The binder covers a mostly helical surface of a carboxymuconolactone decarboxylase-like domain-containing protein from Alphaproteobacteria, where small hydrophobic side chains lie among lysines, arginines and glutamates. It is a 117-residue nanobody, numbered sequentially along its chain rather than by an antibody scheme.

Target sequence: MSKTASYSDDAYTRGKELSEALNPGMEDVLSARYDALVPGLSRTIVDVAYGQFYGRGGVDDKTRLLATVAALTAMGGQTRPQLKVNIASARKSGASREEVCEIIFQMALYGGMPSMINAMNAALEVFEAEEDAL

Starting nanobody: DVQLVESGGGVVQPGGSLRLSCVASGYLSDFLYIGWYRQAPGKEREKVAHILVPGYAFYADSAKGRFTISRDESKNTVYLQMNSLRPEDTAAYYCRAQRLDTSEDYWGQGTLVTVSS

At the outset, the binder's CDR1 loop lies against target Val29 and Arg33 and also reaches Glu125 and Ala129. CDR2 spans target Asn23, Val85, Ala88, Lys92, Ala129 and Glu130, while CDR3 meets Pro81, Lys84, Val85 and Glu125.

Each mutant carries substitutions in the binder and is compared with the parent, the best design up to that point. All structures and binding effects here come from calculation, not experiment.

## Mutant 1: position 29

With p.Ser29Phe, the nanobody is expected to be a much weaker binder. Ser29 in CDR1 rests against target Val29. A phenyl ring might seem a good partner for valine, but the mutant has no reliably predicted pose, so its contacts cannot explain the loss.

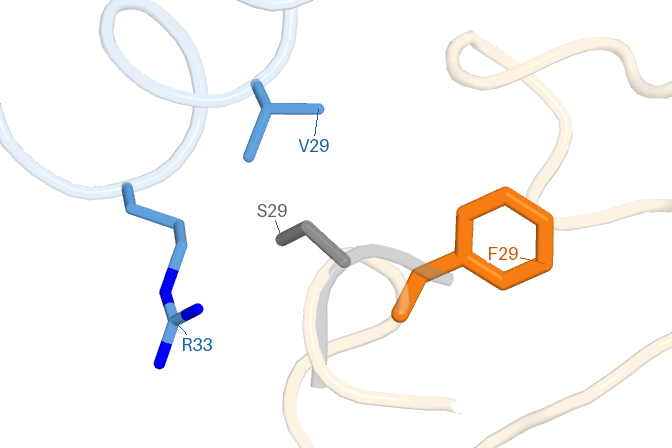
p.Ser29Phe overlaid on the parent's pose near target Val29 and Arg33, with the old side chain gray, the new one orange and target residues blue. In every panel, a dashed line is a polar contact in that particular model; the text follows the consensus of the predictions, so the two can differ.

## Mutant 2: position 58

After p.Phe58Ile, the modelled interface improves. Both side chains lie against target Glu130, so the contact changes are elsewhere: binder Pro54 leaves target Asn23 for Ala88 and Ser89, and binder Tyr27 gains target Val29. The smaller, branched isoleucine may let CDR2 settle more closely. This mutant becomes the parent.

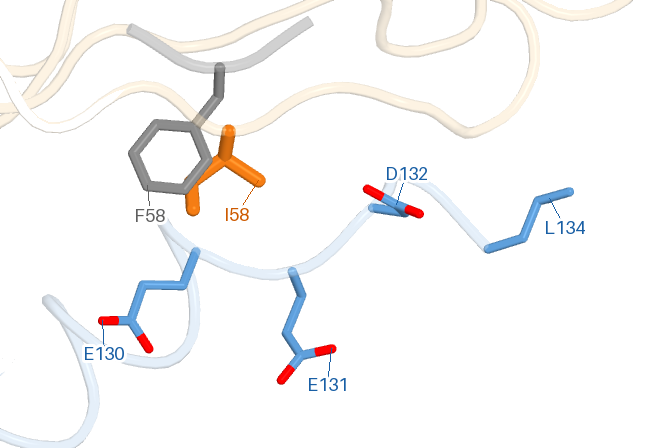
p.Phe58Ile with target Glu130, Glu131, Asp132 and Leu134.

## Mutant 3: position 56

p.Tyr56Glu makes the modelled interaction much weaker. Tyr56 in CDR2 lies along target Arg91, Lys92 and Glu130, and hydrogen-bonds to the last. Glutamate only grazes Lys92, and binder Pro54 loses its backbone hydrogen bond to that residue. An acid beside basic residues apparently cannot replace the ring's broad surface.

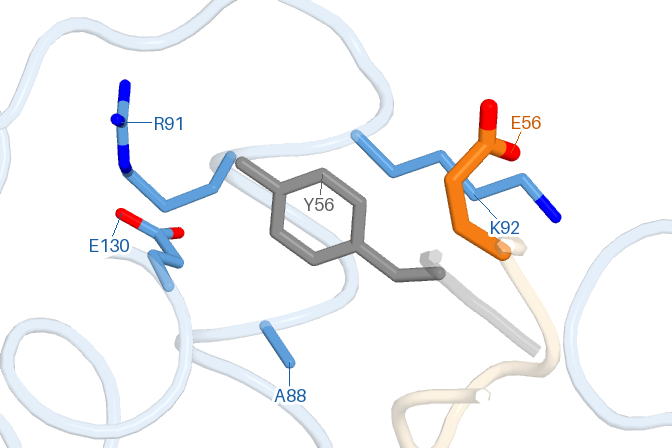
p.Tyr56Glu with target Ala88, Arg91, Lys92 and Glu130.

## Mutant 4: position 103

For p.Ser103Tyr, the modelled interface deteriorates sharply. Ser103 in CDR3 hydrogen-bonds to target Lys84 and Glu125. Tyrosine also has a hydroxyl, but holds it much farther from the backbone. It may be too long for this spot, although the mutant's pose is too uncertain to tell.

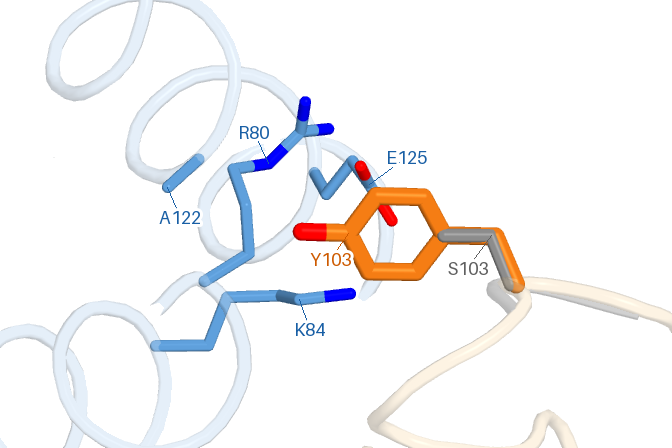
p.Ser103Tyr overlaid on the parent's pose near target Arg80, Lys84, Ala122 and Glu125.

## Mutant 5: position 54

The p.Pro54Val mutant is expected to be a stronger binder. Pro54 touches target Ala88, Ser89 and Lys92. Valine touches Asn23 and Ser89 and keeps the backbone hydrogen bond to Lys92. Releasing proline's backbone constraint may help CDR2 fit while keeping a compact, nonpolar side chain. Val54 joins Ile58 in the parent.

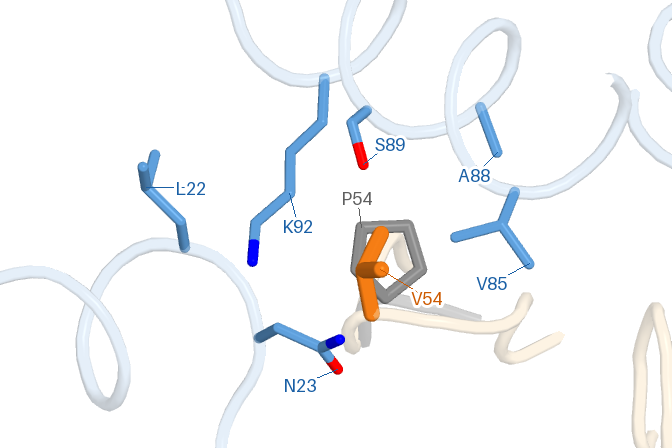
p.Pro54Val with target Leu22, Asn23, Val85, Ala88, Ser89 and Lys92.

## Mutant 6: positions 27, 100 and 103

With p.Tyr27Met/p.Leu100Thr/p.Ser103Glu, the modelled interaction gets far weaker. Met27 keeps target Arg33 and exchanges Ala32 for Val29. Leu100 covers target Pro81, Lys84 and Val85, whereas the shorter threonine keeps only Pro81 and the backbone hydrogen bond to Lys84. Glu103 gives up serine's hydrogen bonds and puts a negative charge near target Glu125. Lost packing and repulsion are both plausible causes, but their shares cannot be separated.

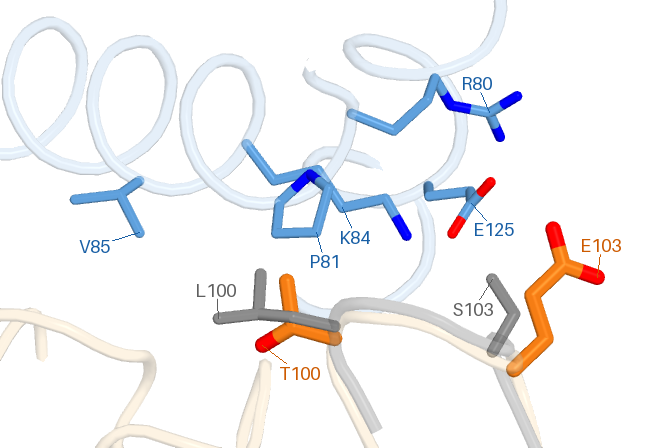
p.Leu100Thr/p.Ser103Glu with target Arg80, Pro81, Lys84, Val85 and Glu125.

## Mutant 7: position 56

p.Tyr56Arg is expected to give a far weaker binder. Arginine forms a salt bridge with target Glu130, but approaches the like-charged Arg91 and loses tyrosine's packing against Ala88, Arg91 and Lys92. Binder Tyr37 and Lys47 also lose their hold on the target's C-terminal tail. At a site of mixed charge, a salt bridge seems poor compensation for an aromatic ring.

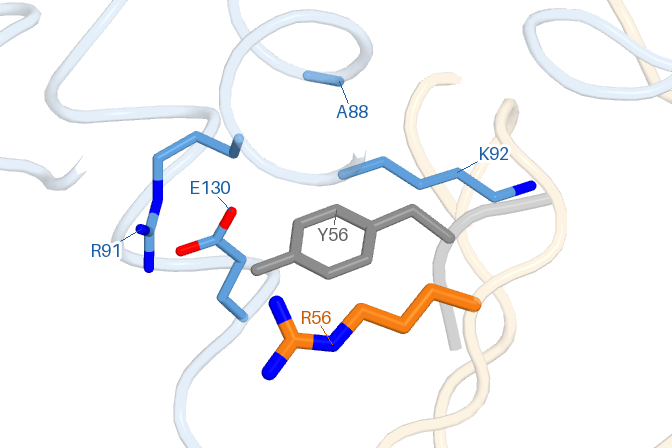
p.Tyr56Arg with target Ala88, Arg91, Lys92 and Glu130.

## Mutant 8: position 29

When p.Ser29Phe is made in the parent carrying Val54 and Ile58, the modelled interface deteriorates severely. Serine here only brushes target Val29 and Arg33, so it has little contact to lose. The ring may disturb how CDR1 sits, but again no dependable pose emerges to show it.

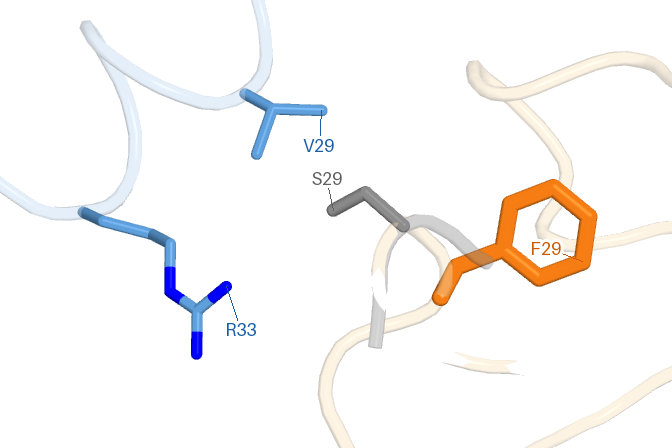
p.Ser29Phe overlaid on the parent's pose near target Val29 and Arg33.

## Mutant 9: position 96

After p.Arg96Ser, the modelled interaction is much weaker. Arg96, at the base of CDR3, makes only glancing contact with target Leu134, and serine has no stable contact. The target's tail changes partners: binder Tyr37 and Lys47 let go, while binder Ile58 and Lys64 reach Asp132. The direct contact hardly explains so large an effect, and arginine may instead support the loop's shape.

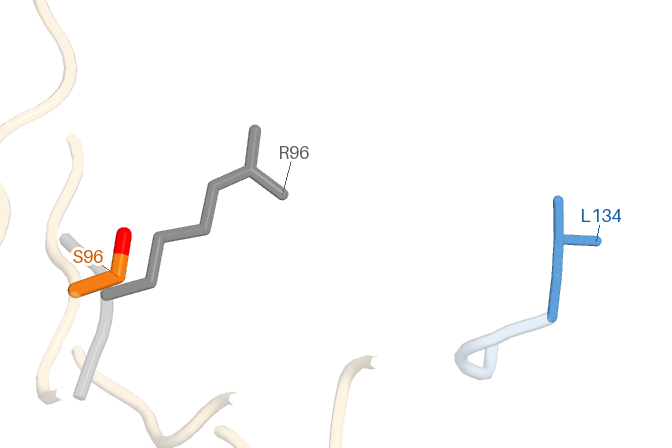
p.Arg96Ser with target Leu134.

## Mutant 10: position 100

With p.Leu100Arg, the modelled interface deteriorates greatly. Arginine still touches target Pro81 and Val85, keeps the backbone hydrogen bond to Lys84 and adds a bond to the backbone of Pro81. However, it loses leucine's packing against Lys84, and binder His50, Tyr56 and Glu73 lose contacts elsewhere. A long, charged side chain probably suits this greasy patch beside a lysine less well than leucine does.

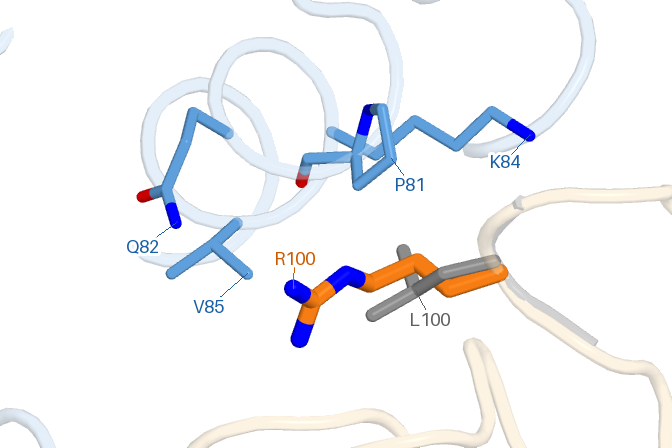
p.Leu100Arg with target Pro81, Gln82, Lys84 and Val85.

## Mutant 11: position 56

The p.Tyr56Lys mutant is expected to be a weaker binder. Lysine keeps no lasting contact where tyrosine spans target Ala88, Arg91, Lys92 and Glu130. The loss is milder than with glutamate or arginine, but the failure of both charges suggests that ring packing is what this site rewards.

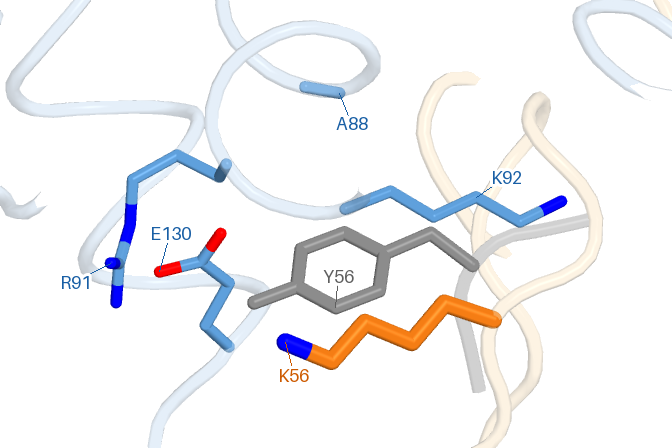
p.Tyr56Lys with target Ala88, Arg91, Lys92 and Glu130.

## Mutant 12: positions 29, 55 and 56

With p.Ser29Phe/p.Gly55Asn/p.Tyr56Trp, the modelled interaction gets stronger. Phe29 now lies across target Asn23, Gly25, Met26 and Val29, far more surface than serine reaches. Gly55 only skims target Lys92, whereas asparagine touches Pro24 and makes a backbone hydrogen bond to Lys92. Trp56 keeps an aromatic face against target Arg91, Lys92 and Glu130, though without tyrosine's hydrogen bond or its contact with Ala88.

No single substitution can be credited. Since Phe29 alone was harmful, the CDR2 changes may permit a pose that accommodates it. All three pass into the parent.

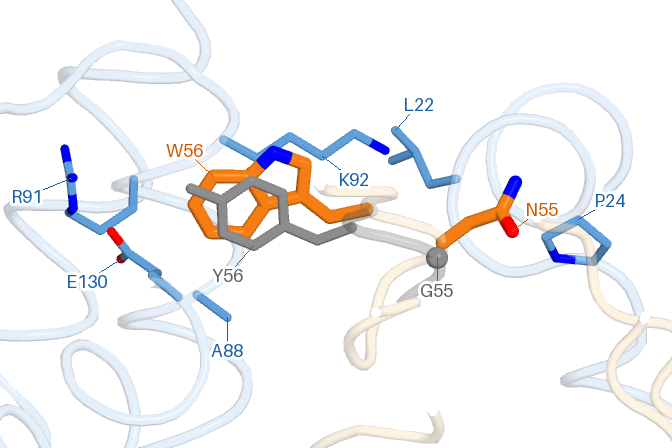
p.Gly55Asn/p.Tyr56Trp with target Leu22, Pro24, Ala88, Arg91, Lys92 and Glu130.

## Mutant 13: position 30

p.Asp30Glu is expected to make a much weaker binder. Asp30 in CDR1 forms a salt bridge with target Arg33. Glutamate keeps the charge and adds just one methylene, yet the complex can no longer be modelled with confidence. The bridge or the loop's shape may depend on the shorter side chain.

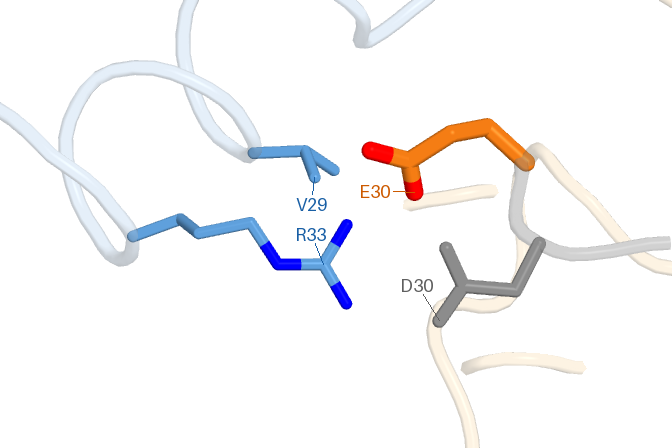
p.Asp30Glu overlaid on the parent's pose near target Val29 and Arg33.

## Mutant 14: position 55

Following p.Asn55Glu, the modelled interface deteriorates. Glutamate still touches target Pro24, but the backbone hydrogen bond to Lys92 disappears and no salt bridge replaces it. Binder Lys47 also loses its bond to the backbone of target Glu130. The longer, charged side chain may shift CDR2 slightly out of place.

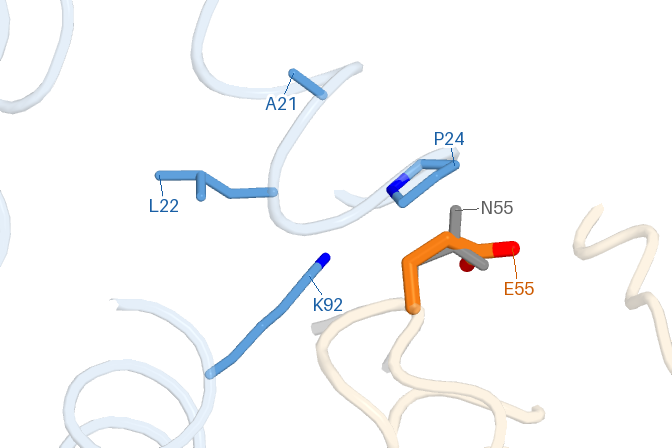
p.Asn55Glu with target Ala21, Leu22, Pro24 and Lys92.

## Mutant 15: position 29

With p.Phe29Lys, the modelled interaction is essentially unchanged. Lysine retains contact with target Asn23, Gly25 and Val29, loses Met26, and hydrogen-bonds to Asn23 and the backbone of Pro24. These gains may offset the lost ring and the loss of binder Asn55's bond to target Lys92. The parent keeps Phe29.

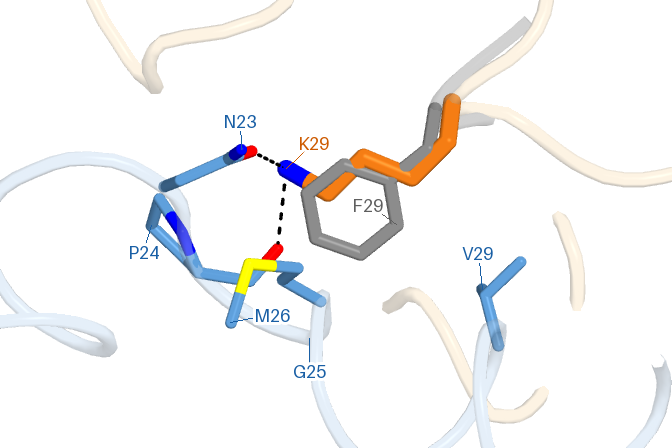
p.Phe29Lys with target Asn23, Pro24, Gly25, Met26 and Val29.

## Mutant 16: positions 54, 55 and 100

For p.Val54Leu/p.Asn55Ser/p.Leu100Tyr, the modelled interaction gets much weaker. Leu54 touches target Asn23 but gives up valine's contacts with Ala88 and Ser89 and its backbone bond to Lys92. Ser55 hydrogen-bonds to Lys92 but leaves Pro24, while Tyr100 keeps leucine's partners. Binder Leu32, His50 and Val53 also lose contacts. The larger side chains may push the surfaces apart, but none is tested alone.

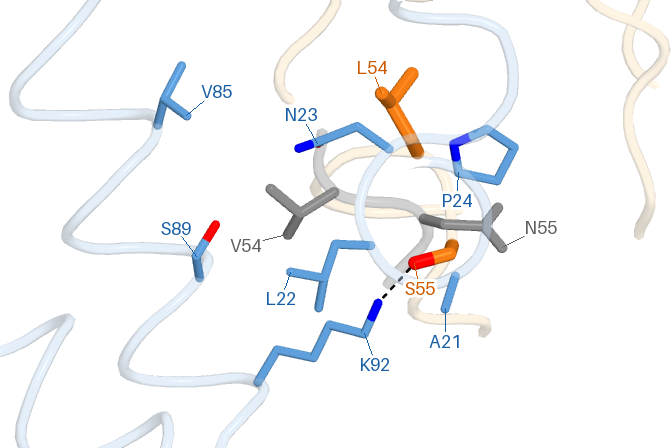
p.Val54Leu/p.Asn55Ser with target Ala21, Leu22, Asn23, Pro24, Val85, Ser89 and Lys92.

## The resulting design

The best design is mutant 12, which differs from the start by p.Ser29Phe/p.Pro54Val/p.Gly55Asn/p.Tyr56Trp/p.Phe58Ile. It is expected to be a much stronger binder than the starting nanobody, and its interface is predicted with confidence.

Final nanobody: DVQLVESGGGVVQPGGSLRLSCVASGYLFDFLYIGWYRQAPGKEREKVAHILVVNWAIYADSAKGRFTISRDESKNTVYLQMNSLRPEDTAAYYCRAQRLDTSEDYWGQGTLVTVSS

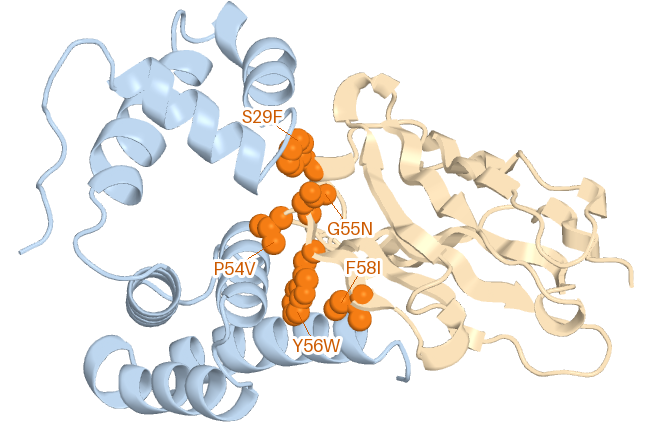
The final complex, with the target pale blue, the binder pale orange and side chains that differ from the start as orange spheres.

In CDR2, the predictions favor valine at binder position 54 near target Ala88 and Ser89, asparagine over glutamate at 55, and isoleucine at 58 beside target Glu130. Position 56 suits an aromatic ring across target Arg91, Lys92 and Glu130. In CDR1, they favor keeping Asp30 paired with target Arg33. Position 29 accepts phenylalanine or lysine against the target's Asn23 to Val29 stretch, though phenylalanine succeeds only alongside Asn55 and Trp56. In CDR3, they favor keeping Leu100 on target Pro81, Lys84 and Val85, the small Ser103 bonded to target Lys84 and Glu125, and Arg96 at the loop's base.

The predictions argue against charged side chains at binder position 56, arginine at 100, a longer acid at 30 and bulk at 103. Although this target surface is rich in charges, it appears to reward close fit more than added charge.